# Side-chain swaps in a nanobody against PmgA

The target was PmgA: MANNNEIDPLLTLELSGVKTYESQEEAWGARLYEWLNTYQGEVYGDPSWGNVLPQFKHEPTNLSHVQIAVEAMLLQKLTVDLSDIPISGLSVAEGDAFDKLKISIRIRDITITQDVVL

The starting nanobody (numbered sequentially, not by an antibody scheme): QVQLVESGGGLVQPGGSLRLSCAASGFSLSSSNVRLLGWFRQAPGQGLEAVAAIRGSGGSTYYADSVKGRFTISRDNSKNTLYLQMNSLRAEDTAVYYCAALVRPSDYDNNFKLYWGQGTLVTVSS

Co-folded model of the target and the binder:
Amino acid sequence: MANNNEIDPLLTLELSGVKTYESQEEAWGARLYEWLNTYQGEVYGDPSWGNVLPQFKHEPTNLSHVQIAVEAMLLQKLTVDLSDIPISGLSVAEGDAFDKLKISIRIRDITITQDVVL
Amino acid sequence: QVQLVESGGGLVQPGGSLRLSCAASGFSLSSSNVRLLGWFRQAPGQGLEAVAAIRGSGGSTYYADSVKGRFTISRDNSKNTLYLQMNSLRAEDTAVYYCAALVRPSDYDNNFKLYWGQGTLVTVSS
């Protein structure tokens, strides 16, 4: 459980007593989805929080060095921004078009997949 | 059981060199099931930083801008060991260095598991 280094809307909701998720994995998945849709710099008061996928805009998604750089960045940022989530797997591959990247992140038994236009 | 064990850390003077090793067991580094092998570091009071990585298919590498030209990632499949050669070390390279691997436990492409070693401390100090 993160101690006091994060401001997390899901944690705040849990403190209010709302029990909207069937499992902790669902709550972790929701926070990961939020992170994947929040660019670094968009959060007031925490400008370092968020993904840096826009740095790869217009890069060809089928090139191995682009995919490896995205994988390394994701591992780095996820372990910092979402340090309490037990990420157990990661895959970055070209999507169904030259400008799409398919990002899959595993949390125990669930996998969250998002296509990102670069 | 998949394990990664780092070694080779220690105290070194600025400008010196050090080679880190990451011995893998429970899988072969040459296996097509290896997606990514990498080195990450965490300095005191800092977040984790990706240092270098190599694709399992044996080609592409990644280096952080802060280490390009000074660090080299490599592997020796006969010893099942990943290496990080660190040259021209600077005080800011002081950190705990972690080996990481993304490995497919089966032939299914979307099921890559992430494994970490225990870390090895590198201190660069005069």
């Amino acid at each position: 459980m993160a101690n006091n280094n994060e401001i997390d809307p899901l944690l705040t909701l849990e403190l209010s007593g709302v029990k909207t998720y069937e499992s902790q994995e669902e709550a972790w998945g929701a926070r990961l989805y939020e992170w994947l849709n929040t660019y670094q710099g968009e959060v007031y008061g925490d400008p370092s929080w968020g993904n840096v996928l826009p740095q790869f805009k217009h890069e060809p998604t089928n090139l191995s060095h682009v995919q490896i750089a995205v994988e390394a960045m994701l591992l780095q940022k996820l372990t910092v921004d979402l340090s309490d989530i037990p990420i157990s797997g990661l895959s970055v591959a070209e999507g169904d078009a030259f400008d799409k990247l398919k990002i899959s992140i595993r949390i125990r038994d669930i996998t969250i997949t998002q296509d990102v236009v670069l | 059981q998949v394990q990664l064990v780092e070694s080779g850390g220690g105290l070194v003077q600025p400008g010196g060199s050090l080679r880190l090793s990451c011995a893998a067991s429970g899988f072969s580094l040459s296996s097509s099931n290896v997606r990514l092998l990498g080195w990450f570091r965490q300095a005191p009071g800092q977040g984790l930083e990706a240092v270098a990585a190599i694709r399992g298919s044996g080609g592409s590498t990644y280096y952080a801008d802060s280490v390009k030209g000074r660090f080299t990632i490599s592997r020796d499949n006969s010893k099942n060991t990943l290496y990080l050669q660190m040259n021209s070390l600077r005080a800011e390279d002081t950190a705990v260095y972690y080996c990481a691997a993304l490995v497919r436990p089966s032939d299914y492409d979307n099921n890559f598991k992430l494994y970490w070693g225990q870390g090895t401390l590198v201190t660069v100090s005069s």

None of these binders was made or assayed, so all structures and binding effects are predictions.

## CDR1, CDR2 and the target's helix

The first variant combined R35M, T61L and Y62R. In CDR1, R35 had formed a salt bridge with target E71 and a hydrogen bond to the backbone of target V92. In CDR2, T61 had grazed target I68, while Y62 had covered target I68, A69 and A72. Predicted affinity was lower, and the starting design remained the incumbent. No reliable pose emerged. Losing the salt bridge or the aromatic cover could have been responsible, but the swaps were not separated.

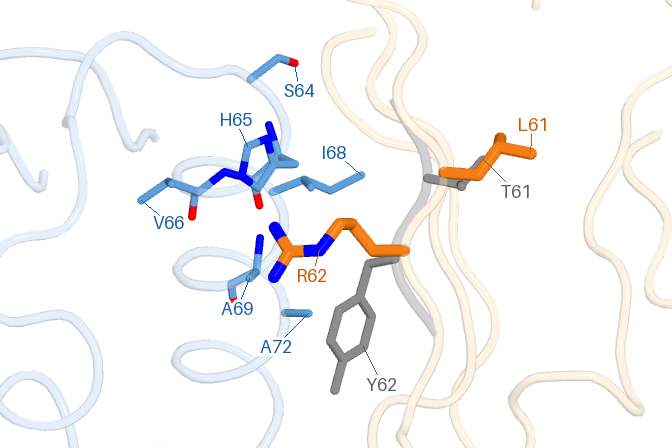
Y62R and T61L overlaid on the earlier pose near target I68, A69 and A72, with old side chains gray, new ones orange and target residues blue. Each close-up shows one of several predicted models, with close polar atoms joined by dashes; only those that persist from model to model count as bonds in the text.

## CDR3 and the target's strands

N110E changed a CDR3 residue that had no lasting contact with PmgA. The calculation disfavored it. The variant could not be placed with confidence, and the contacts offered no explanation.

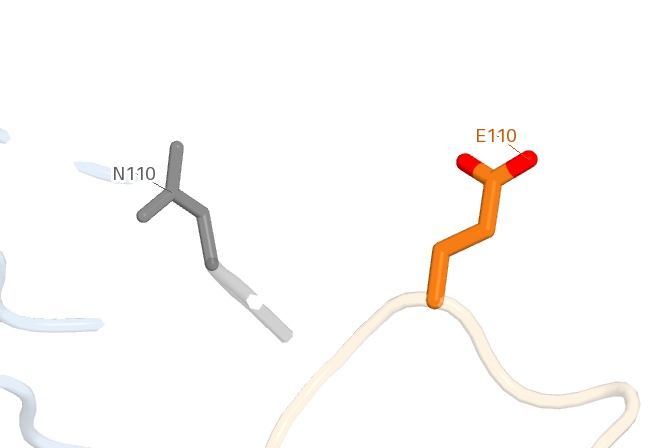
N110E overlaid on the earlier pose, with no target residue close enough to draw.

K113F replaced a binder lysine that sat near another positive charge, target R106. Predicted affinity increased sharply, and this variant became the incumbent. The new ring rested against target R106, so the swap probably both relieved repulsion and gave the arginine a flat surface to lie on.

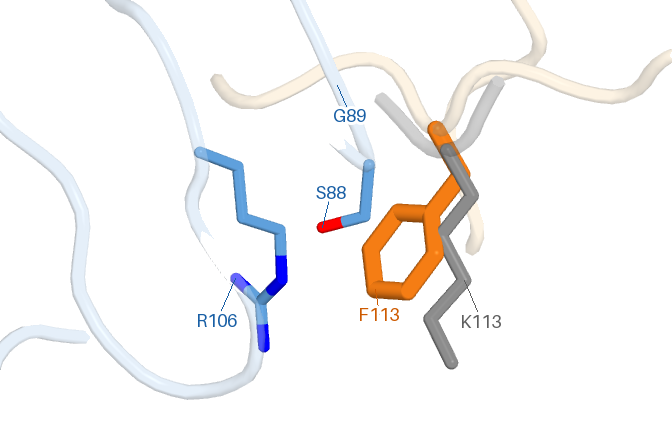
K113F beside target S88, G89 and R106.

Next door, F112R altered a residue that touched target S91 and shared a backbone hydrogen bond with target L90. It was predicted to diminish binding greatly, and the pose became uncertain. Arginine could in principle keep a backbone bond, so the likelier causes were the lost ring or the return of positive charge to this loop.

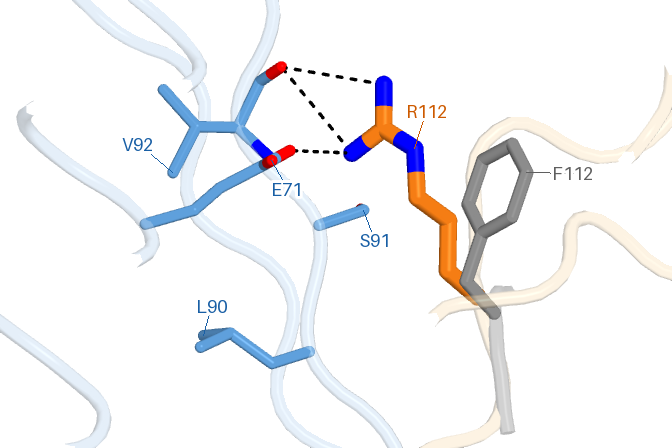
F112R with target E71, L90, S91 and V92.

## Contacts across the helix and strands

In CDR2, A53L enlarged a small side chain that lay against target I68. Predicted affinity decreased, so alanine stayed. The leucine reached both I68 and A72 on the target, an added contact that did not account for the decline.

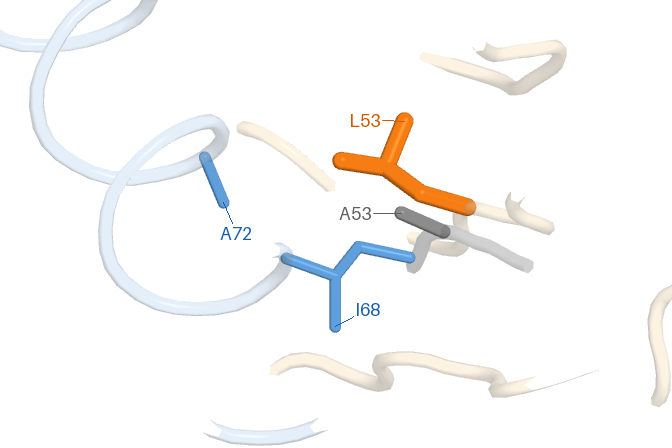
A53L next to target I68 and A72.

L102K, F113L and L114K came together in CDR3. L102 had touched target L90, F113 had touched target R106, and L114 had met target L75 while bonding backbone to backbone with target S88. The combination was strongly disfavored by the calculation and gave no dependable pose. Putting lysines against a greasy patch was a plausible cause, though the lost ring may also have mattered.

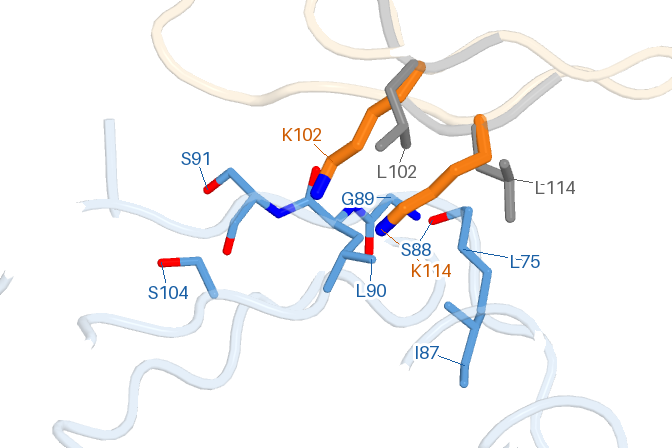
L114K and L102K overlaid on the earlier pose near target L75, S88 and L90.

Another variant carried S28T, R35Y and F113Y. Binder S28 had no stable contact, R35 engaged target Q67, E71 and the V92 backbone, and F113 leaned on target R106. Predicted affinity was higher, and all three swaps entered the incumbent.

Y35 hydrogen-bonded to target E71 and the V92 backbone while lying against target E71 and S91. T28 still made no steady contact, and Y113 only brushed target S88 and R106. Elsewhere, binder R55 gained a bond to the target's V92 backbone, N111 settled against target R106, L102 shifted from target L90 to G89, and F112 lost its backbone bond to target L90. The mix of packing and hydrogen bonding at Y35 may have helped, but no swap could be credited alone.

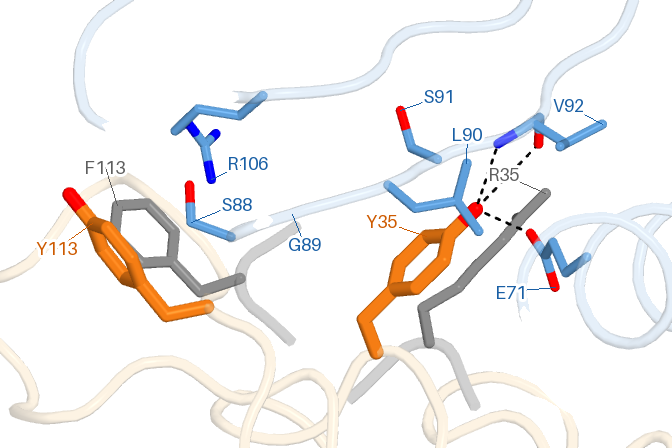
R35Y and F113Y among target E71, S88, S91, V92 and R106.

A53P and I54L in CDR2 were then combined with F112M in CDR3. A53 had rested on target I68, I54 had skimmed it, and the F112 backbone had bonded to target R106. Predicted affinity decreased steeply, with no trustworthy pose. Proline may have distorted the binder's backbone, or the ring at 112 may have been needed to shape CDR3.

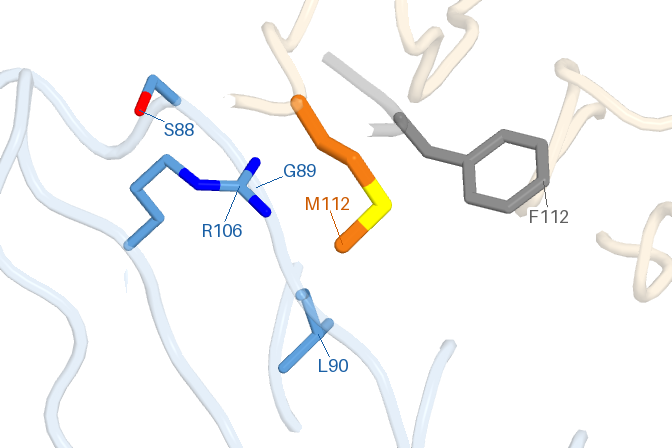
F112M overlaid on the earlier pose near target S88, G89, L90 and R106.

G58D added an acidic side chain at a CDR2 position with no regular target contact. The swap was predicted to diminish binding and was dropped. D58 gained a hydrogen bond to target S64, and binder L102 regained target L90, so the contacts did not explain the result. The loop may have relied on glycine's backbone freedom.

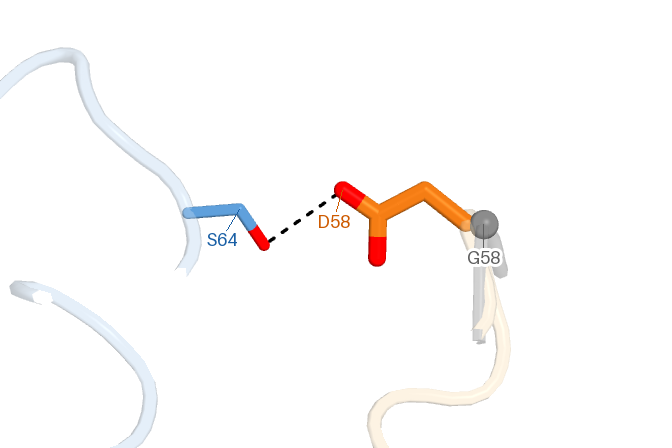
G58D beside target S64.

Y35R, L102Y and N111R were tried as a set. Y35 had engaged target E71, S91 and V92, L102 had touched target G89, and N111 had both bonded to and lain against target R106. Predicted affinity was far lower, and the binder's placement was unresolved. Possible causes included repulsion between binder R111 and target R106, crowding at 102, and the loss of Y35.

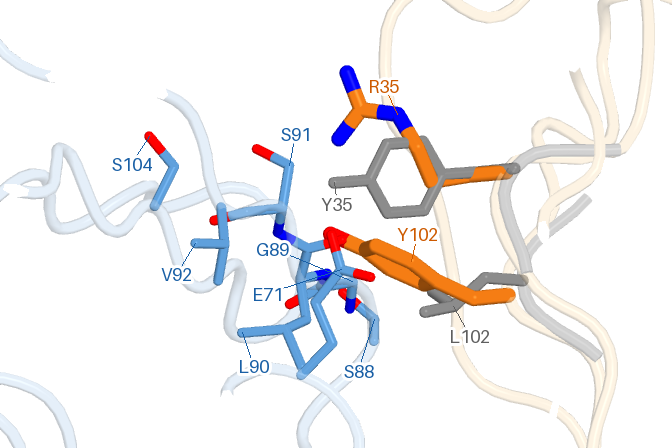
Y35R and L102Y overlaid on the earlier pose near target E71, G89, L90 and V92.

Y62H, F112L and Y113F changed three binder aromatics. Y62 had covered target I68, A69 and A72, the F112 backbone had bonded to target R106, and Y113 had lightly touched target S88 and R106. The calculation strongly disfavored this variant and found no convincing pose. Since F113 had served in an earlier incumbent, suspicion fell more on the other two swaps.

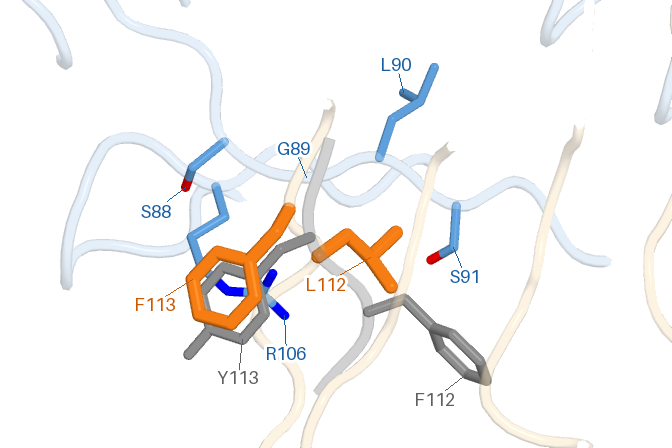
F112L and Y113F overlaid on the earlier pose near target S88, L90 and R106.

## Around target E71 and I68

Y35V put a short, branched side chain in place of the tyrosine that bonded to target E71 and V92 and touched target S91. Predicted affinity decreased markedly. No pose could be assigned with confidence, but valine has neither tyrosine's reach nor its hydroxyl and probably could not span those residues.

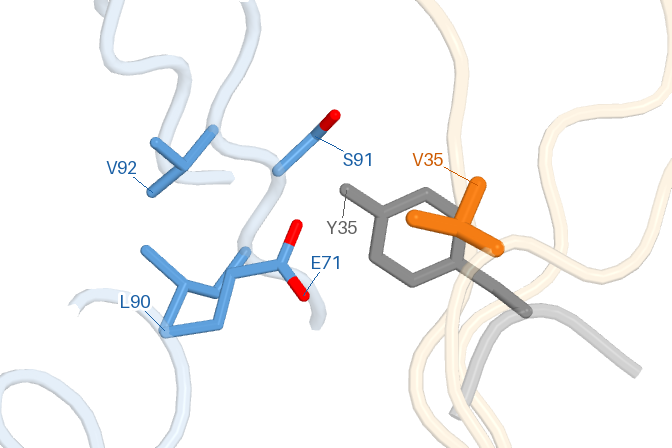
Y35V with target E71, L90, S91 and V92.

R55G removed a CDR2 side chain that formed a salt bridge with target E71, lay along target I68, and hydrogen-bonded to target Q67 and the V92 backbone. This was predicted to diminish binding severely. Glycine kept only a glancing contact with I68, while binder A53 lost its hold on that residue and L114 stopped packing against target S88. The arginine appeared to anchor more than its immediate surroundings.

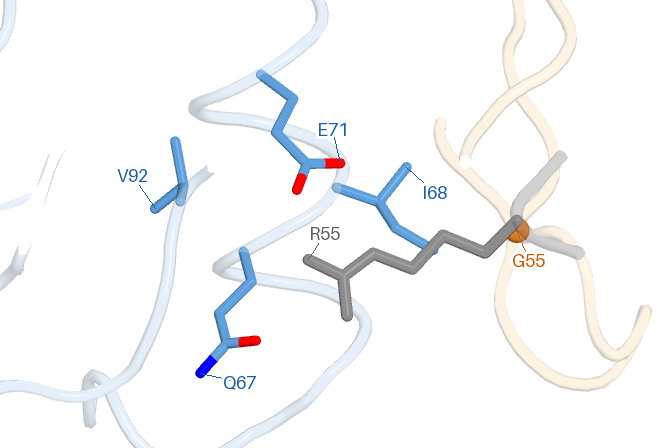
R55G with target Q67, I68, E71 and V92.

A53L was tried again, now alongside T28, Y35 and Y113, with the alanine still touching target I68. This time it was favored by the calculation and joined the incumbent. L53 again contacted target I68 and A72, and binder L102 recovered target L90. Because the leucine's own partners matched the earlier attempt, the intervening swaps had probably changed how well the interface accommodated its bulk.

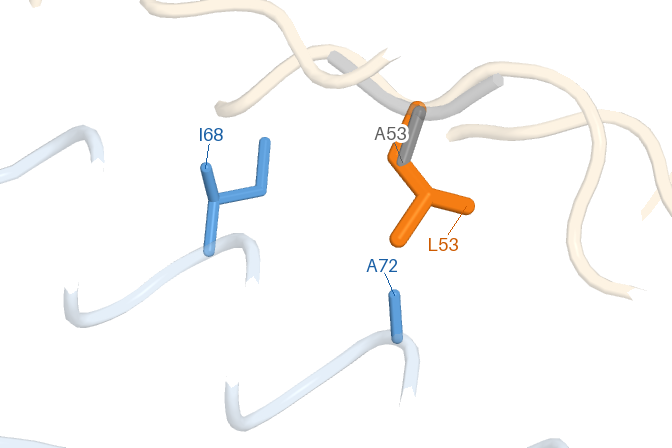
A53L against target I68 and A72.

Y35L placed leucine where tyrosine still linked target E71, S91 and V92. Predicted affinity was much lower. L35 made no persistent contact, and binder L102 slipped off target L90. As with valine, hydrophobicity alone seemed a poor match for a carboxylate and a backbone hydrogen-bonding site.

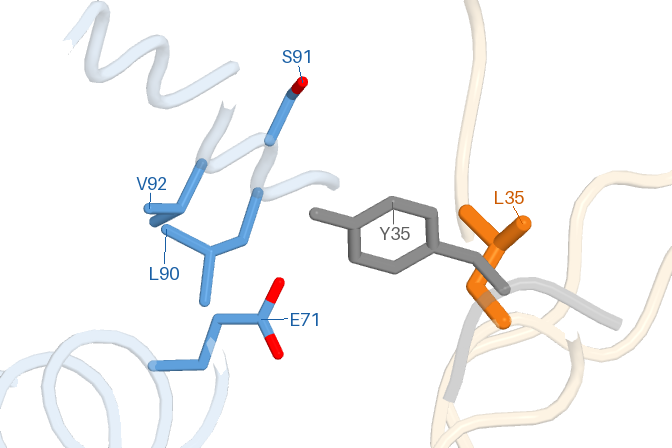
Y35L with target E71, L90, S91 and V92.

L36M lengthened the neighboring CDR1 residue, which sat against target I68. The swap was heavily disfavored by the calculation. Methionine kept that contact and added target E71, while binder L114 lost its packing against target S88. The longer chain may have crowded the bonds around E71, though the contacts hardly explained so large a drop.

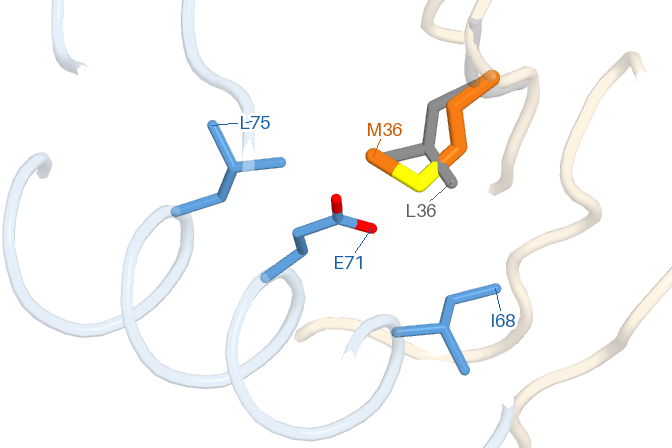
L36M near target I68, E71 and L75.

## Packing at target S88 and A72

L114V shortened a CDR3 residue that rested on target S88 and shared a backbone hydrogen bond with it. Predicted affinity decreased greatly. Both contacts survived and binder Y113 gained a hydrogen bond to target R106, but R55 lost its bond to the target's V92 backbone. The shorter, beta-branched side chain may have shifted how the whole binder sat.

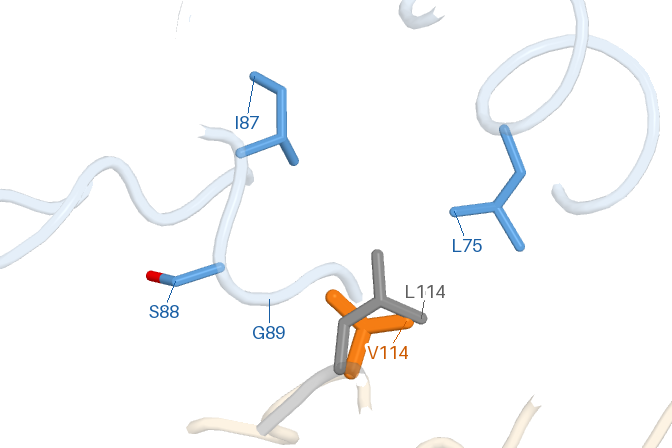
L114V with target L75, I87, S88 and G89.

Y62F removed the hydroxyl from the CDR2 ring covering target I68, A69 and A72. Predicted affinity was essentially unchanged, and the incumbent kept its tyrosine. Phenylalanine touched the same residues, suggesting that the ring did the work.

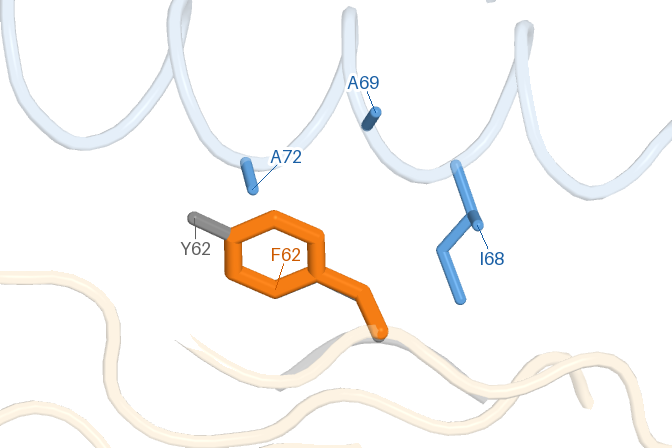
Y62F over target I68, A69 and A72.

## The whole interface

The best design carried S28T, R35Y, A53L and K113Y. Its predicted affinity was far higher than the starting design's, and its interface was modelled with confidence.

Its sequence was: QVQLVESGGGLVQPGGSLRLSCAASGFTLSSSNVYLLGWFRQAPGQGLEAVALIRGSGGSTYYADSVKGRFTISRDNSKNTLYLQMNSLRAEDTAVYYCAALVRPSDYDNNFYLYWGQGTLVTVSS

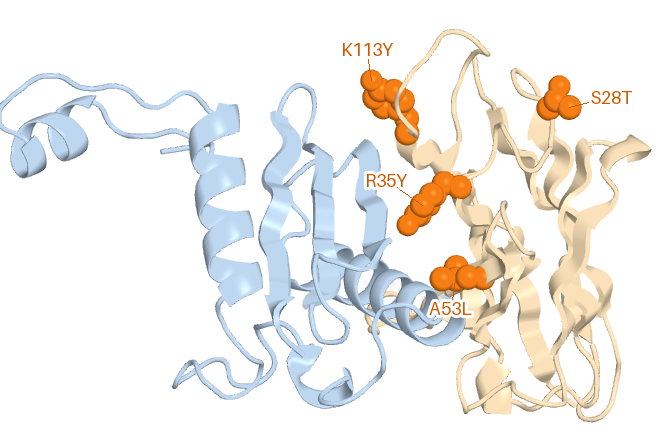
The final complex, with PmgA pale blue, the binder pale orange and side chains that differ from the start as orange spheres.

Around target E71 and the V92 backbone, the predictions favored long side chains able to hydrogen-bond, namely binder Y35 and R55. On the helix face formed by target I68, A69 and A72, they favored leucine at binder position 36 and tyrosine or phenylalanine at 62. Leucine at 53 was favored only once T28, Y35 and Y113 were present. Framework residues F40, L48 and A50 extended the contact to target L75, T79 and Q76 but were never varied.

Along the target's strands, the calculation preferred an aromatic residue to lysine at binder position 113, facing target R106, and leucine to valine at 114. Every variant that replaced binder L102 or F112 was strongly disfavored, though most carried other swaps too.

The predictions argued against adding positive charge to this face of CDR3, putting aliphatic residues at 35, or stripping the side chain from 55. Even conservative replacements of binder L36 and L114 carried large predicted costs.